# A nanobody against a DUF4188 domain-containing protein

The nanobody covered a largely hydrophobic patch on its target, a DUF4188 domain-containing protein, where a helical stretch lay beside a β-strand and the loop that followed it.

Target sequence: MPQRPKRQTVDLSGYPDLVVIYLGMRVNALTGVKTLLGFGPKISAAVDAHPDGLLLHENFLLSLHHFGMRQYWRDFDSLEARSRSEPHRIWWRDFLKDSRGTGFWHETYLRSGGIEAVYVDMQSPAGLARFAPLVEPRGAMFTARHRAGLGGTSPGDAESEGEVYSG

Starting nanobody: QLQLVESGGGLVQPGGSLRLSCEASGSISNIIGRAWYRQAPGKQRELVAWINIGSEAFYADSVKGRFTISRDNAKNTVYLQMNSLRPEDTAIYYCAAQEMTLTSWKLHWGKGTPVTVSS

This is the structural model for those sequences.
Amino acid sequence: MPQRPKRQTVDLSGYPDLVVIYLGMRVNALTGVKTLLGFGPKISAAVDAHPDGLLLHENFLLSLHHFGMRQYWRDFDSLEARSRSEPHRIWWRDFLKDSRGTGFWHETYLRSGGIEAVYVDMQSPAGLARFAPLVEPRGAMFTARHRAGLGGTSPGDAESEGEVYSG
Amino acid sequence: QLQLVESGGGLVQPGGSLRLSCEASGSISNIIGRAWYRQAPGKQRELVAWINIGSEAFYADSVKGRFTISRDNAKNTVYLQMNSLRPEDTAIYYCAAQEMTLTSWKLHWGKGTPVTVSS
């Protein structure tokens, strides 16, 4: 018989004030390539300095011309302190004058608004599981609503996901 | 460790042609772009051409129509075909490789190959 997929979630109890930022830079012209190639290593060096509050930094290739980053911060104050320091402060100042052949976007997510995750058969999970413990879901944790802290009807004391959906 | 080795530079007359090569060896699985830069004496290093893993190329205005960047994935090599060379193209040409992993972003440099365009 085939094995059922193994679902896992994370224990975020150690990260009550977690902040996630997701951002990207799209290259629109050669000057945007120059901008990206000059700035990327500086960001990487800043991450390698292990700034206070930075839990994880992730890079993404969203398309061949569109690069993304995702960062997880202990709290908003630590993120804000870093945003006011170099190199981000200088970059933002200069970007307001001239995008230099790029487009840029970012999104900020706060734990107070609900954060949840699921991992299915992942040997090397990304994201929250890179810094928070992986756990097997139990009871209320079988639904995204409850994992995110949004309340509602609980599936009770089920021991596994199969028990929740076997009815 | 990634290593980049340029070749093909030299002395050429105006209007002539050269083909630069940059062979990459070592760990290349996270290279998402390759580039040629040049640096004339007393000037800042400037981006000349860039090619991504989809083989889309971008060029500086000063070389458009004269230079072509290309890649041969079987040899892990990128080329810069330089036609209609001018004295202002005189510089040391460097290849670069853009490495991006999930957690790191690095720009790797070759040692450079000199190009002189003069009578």

All structures and binding effects here were inferred by computation, and none was observed experimentally. Residues are numbered sequentially along each chain, without an antibody numbering scheme.

At the start, the binder's CDR3 ran along the target strand around Asn59 and reached the helical residues Leu36, Leu37 and Pro41. CDR2 met the target loop at Leu64 and His65, while the binder's framework Leu47 rested on Leu30, Val33 and Lys34. Each step made one mutation in the incumbent, the best design up to that point.

## The CDR loops and the target's strand and loop

The first step, L102V in CDR3, left the ranking about where it was. Like leucine, valine lay against the target's Glu58 and formed a main-chain hydrogen bond with Asn59, an interaction that needs no particular side chain. The starting design remained the incumbent.

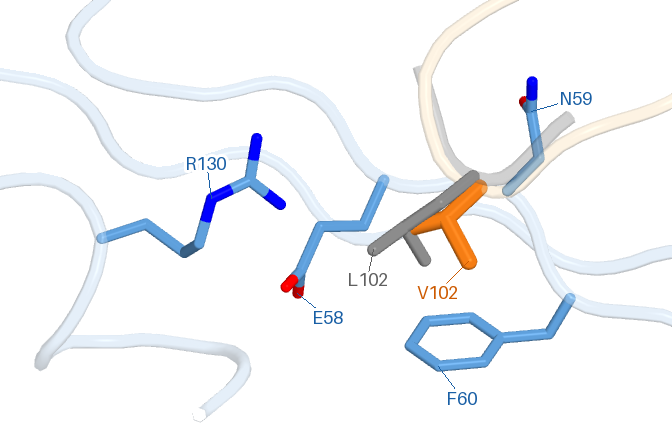
L102V, with the old side chain in gray, the new one in orange, and target residues Glu58, Asn59, Phe60 and Arg130 in blue. These views use one predicted model apiece and draw its polar contacts as dashes; the description keeps to bonds found in a majority of the models.

With I28T in CDR1, predicted affinity was essentially unchanged, and the mutation was not kept. Neither isoleucine nor threonine made a lasting contact with the target, which probably explains why the added polarity mattered so little.

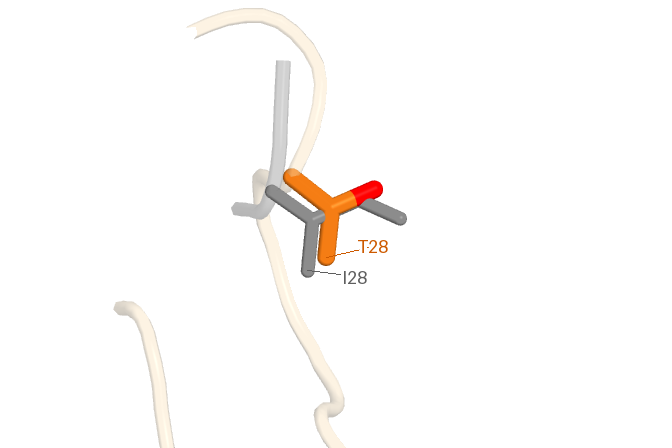
I28T, with no target residue near enough to be drawn.

N52D in CDR2 underperformed in silico and was dropped. Asparagine had rested against the target's Leu64, whereas the aspartate variant could not be placed reliably. The two side chains are nearly the same shape, so a negative charge beside that leucine may have been the problem.

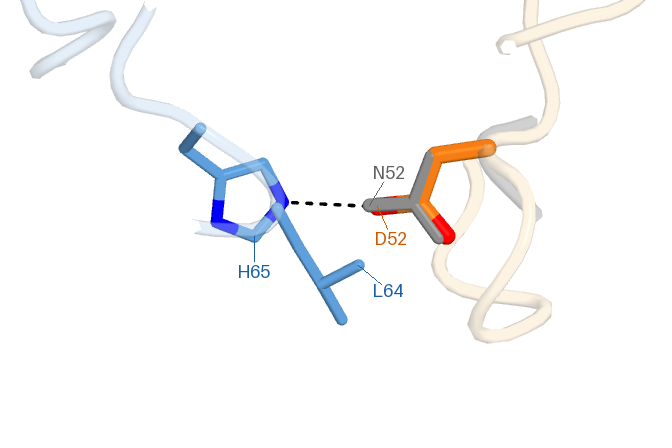
N52D beside the target's Leu64 and His65.

Back in CDR3, T103E ranked about level with the incumbent. Threonine had only grazed the target's His57, Asn59 and Arg130, while glutamate reached Arg130 and formed a salt bridge. Such a pair can cost as much in lost hydration as it returns, which may be why it brought no clear gain. Thr103 stayed.

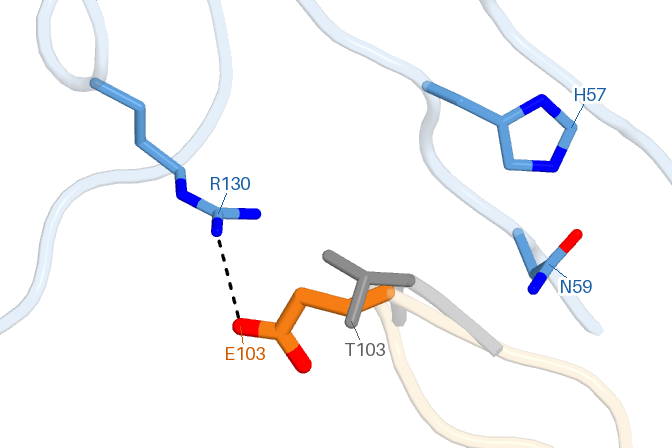
T103E with the target's His57, Asn59 and Arg130.

## Around the target's Leu37 and Pro41

The modelled interface improved with Q98M in CDR3, and this design became the incumbent. Glutamine had touched the target's Leu37, and methionine contacted both Leu37 and Pro41. A flexible, nonpolar side chain plausibly suited those hydrocarbon surfaces better than an amide. Elsewhere, the binder's Trp50 gained contact with Leu37, and both Trp50 and Asn52 formed hydrogen bonds to the target's His65, although the binder's Met100 lost touch with Phe67.

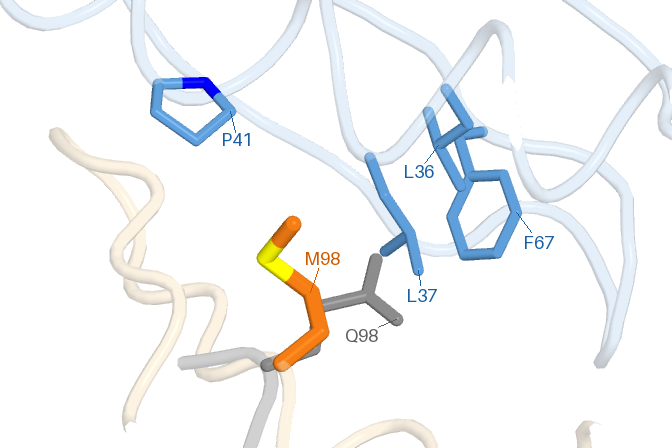
Q98M among the target's Leu36, Leu37, Pro41 and Phe67.

G33L in CDR1 made the nanobody less likely to bind, by the model, and was discarded. Glycine had no persistent target contact, and the leucine variant gave no dependable pose, so contacts do not explain the loss. The binder may need the space or backbone freedom that glycine provides.

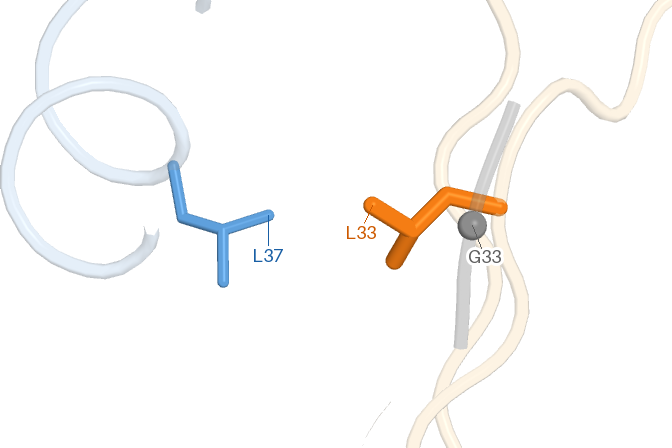
G33L near the target's Leu37.

Predicted affinity fell with L107Y in CDR3, so leucine stayed. It had only brushed the target's Leu37 and Pro41, while tyrosine pressed against both and hydrogen-bonded to the Leu37 backbone. The binder's Met100 also regained Phe67. However, its Met98 lost Pro41, and its Trp50 and Trp105 lost their hydrogen bonds to His65 and Asn59, respectively. The larger ring seems to have made its contacts at the expense of others.

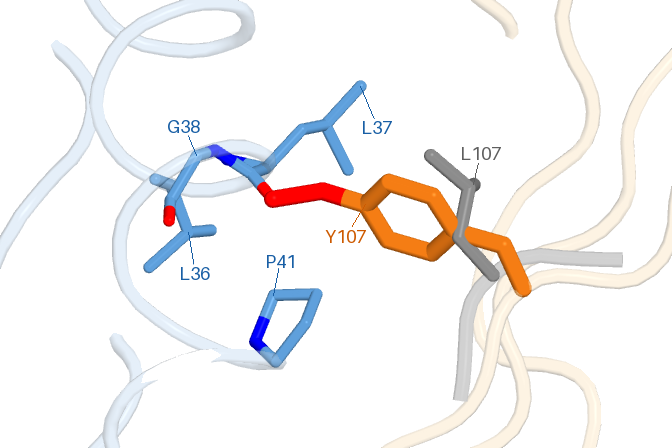
L107Y with the target's Leu36, Leu37, Gly38 and Pro41.

## CDR2 at the target's Leu64 and His65

N52T ranked lower than the incumbent and was set aside. The binder's Asn52 now lay against the target's Leu64 and His65 and hydrogen-bonded to the histidine. With threonine, no convincing arrangement emerged. Its shorter, β-branched side chain may have been a poor substitute for the amide.

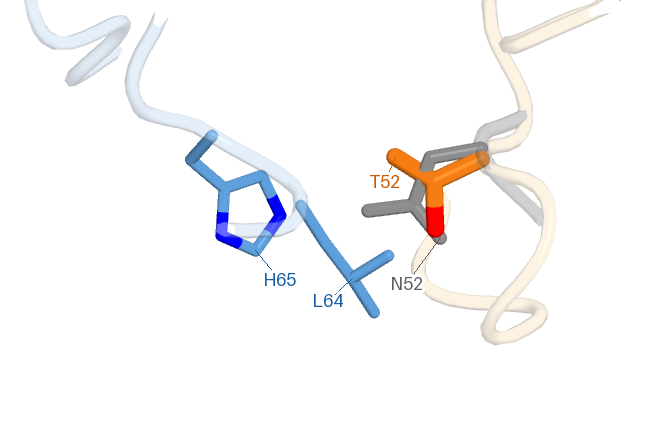
N52T next to the target's Leu64 and His65.

N52Q also underperformed in silico and was not kept. Glutamine preserved the amide that had met the target's loop, but the model could not settle on a pose. The extra methylene presumably put that group in a less useful place.

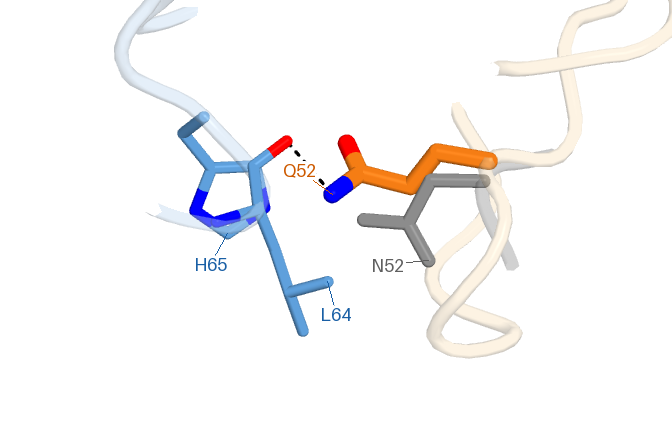
N52Q alongside the target's Leu64 and His65.

With N52H, predicted affinity fell steeply, and Asn52 was again retained. There was no trustworthy pose to compare with asparagine's contacts at Leu64 and His65, though a rigid imidazole may simply have been too bulky. Together, the substitutions suggested a preference for a short, neutral amide.

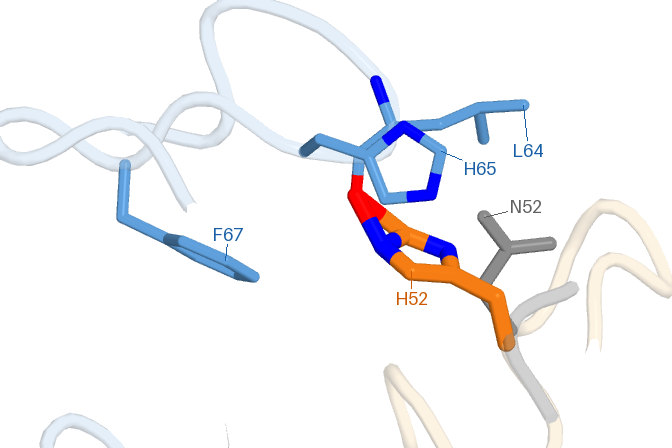
N52H with the target's Leu64, His65 and Phe67.

## The target's helical face

The modelled interface deteriorated with L107F, which was rejected. Phenylalanine sat against the target's Leu37, where leucine had made only glancing contact, and the binder's Met100 recovered Phe67. Meanwhile, the binder's Trp50 lost its hydrogen bond to His65, and its Trp105 no longer rested on Asn59. As with tyrosine, an aromatic ring here appeared to unsettle other parts of the interface.

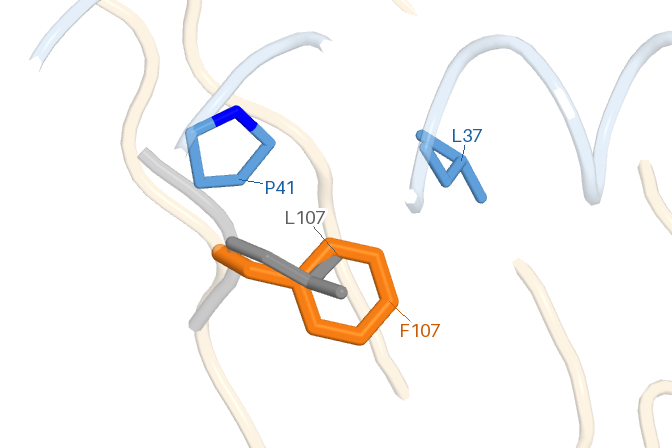
L107F beside the target's Leu37 and Pro41.

F58L in CDR2 outperformed the incumbent in silico and was carried forward with Q98M. Phenylalanine had spread across the target's Val27, Ala29, Leu30, Val33 and His65, whereas leucine touched only Leu30. The binder's Asn52 stopped leaning on His65, and Trp50 lost its hydrogen bond to that residue, so losing this bond probably did not by itself account for the results at position 107. The contacts do not explain the gain, though a smaller side chain might have fitted with less strain.

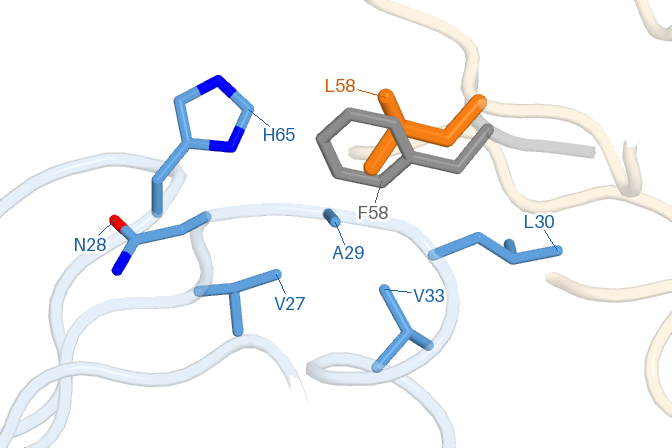
F58L among the target's Val27, Asn28, Ala29, Leu30, Val33 and His65.

## CDR3 and CDR2 across the site

L102Y made binding more likely, by the model, and joined Q98M+F58L in the incumbent. Tyrosine kept leucine's contact with the target's Glu58 and the main-chain hydrogen bond with Asn59. It also reached Ala126 and Arg130, and added hydrogen bonds to Glu58 and the Gly127 backbone. Since valine had changed little here, the benefit probably came from a longer side chain that combined a ring with a polar tip.

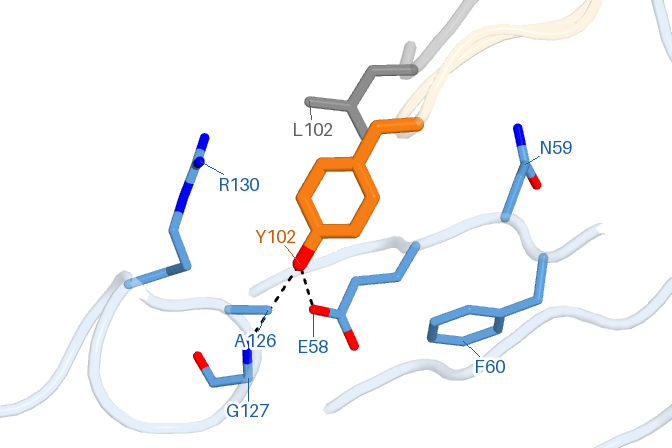
L102Y with the target's Glu58, Asn59, Phe60, Ala126, Gly127 and Arg130.

I53S in CDR2 made no appreciable difference to the ranking and was not adopted. Isoleucine had rested on the target's Leu64, which serine scarcely reached. That hydrophobic contact apparently contributed little.

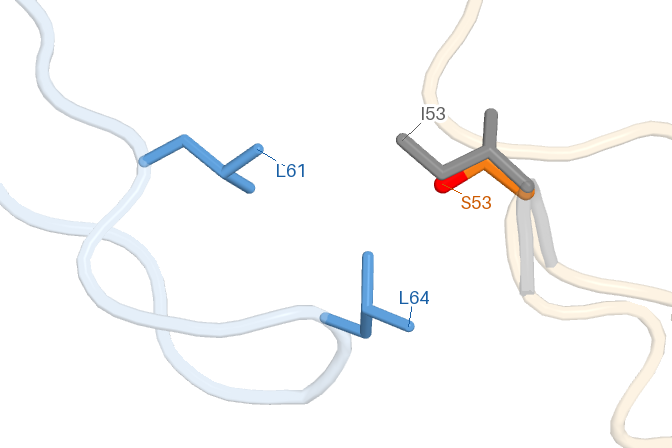
I53S near the target's Leu61 and Leu64.

L107P ranked far lower, and the incumbent stood. Leucine had by now settled against the target's Leu37. Proline touched Pro41 instead, and the binder's Trp105 no longer lay against Asn59. Proline restricts the backbone and removes its amide hydrogen, so it may have distorted this end of CDR3.

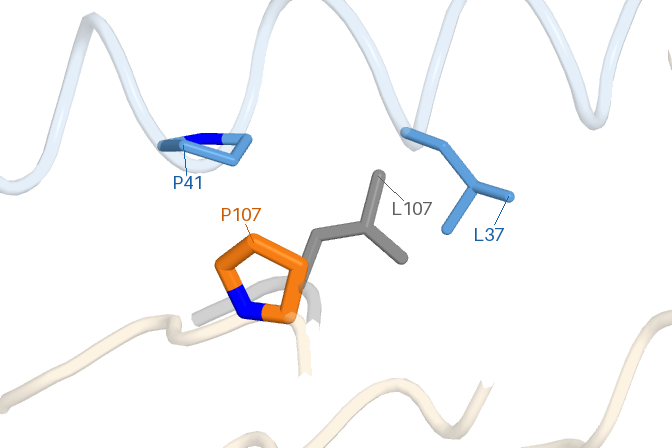
L107P next to the target's Leu37 and Pro41.

## The whole interface

The best design was Q98M+F58L+L102Y. It ranked far higher than the starting nanobody, although its interface was predicted with only moderate confidence.

Final nanobody: QLQLVESGGGLVQPGGSLRLSCEASGSISNIIGRAWYRQAPGKQRELVAWINIGSEALYADSVKGRFTISRDNAKNTVYLQMNSLRPEDTAIYYCAAMEMTYTSWKLHWGKGTPVTVSS

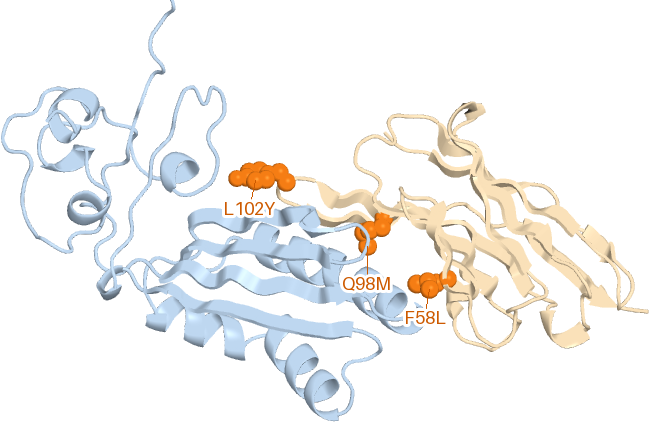
The final complex, with the target in pale blue, the binder in pale orange, and the side chains of Q98M+F58L+L102Y as orange spheres.

The predictions favored a binder that covered the target's helical face with nonpolar side chains and met its strand with hydrogen bonds. On the helical side, that meant a flexible methionine at binder position 98, against Leu37 and Pro41, and leucine in preference to phenylalanine at 58, against Leu30. Along the strand, it meant CDR3 backbone hydrogen bonds to Asn59, with a tyrosine at 102 reaching Glu58, Gly127 and Arg130. The binder's Leu47, Trp50, Met100 and Trp105 supplied much of the remaining hydrophobic contact, but were never varied.

The model also favored keeping the binder's Asn52, Gly33 and Leu107. The changes to avoid were aspartate, threonine, glutamine and especially histidine at 52, leucine at 33, and tyrosine, phenylalanine and especially proline at 107. Positions 28, 53 and 103 each tolerated the substitution tried, without a clear predicted gain. Added contacts alone were a poor guide, since a new salt bridge left the ranking level and a smaller side chain that touched less of the target raised it.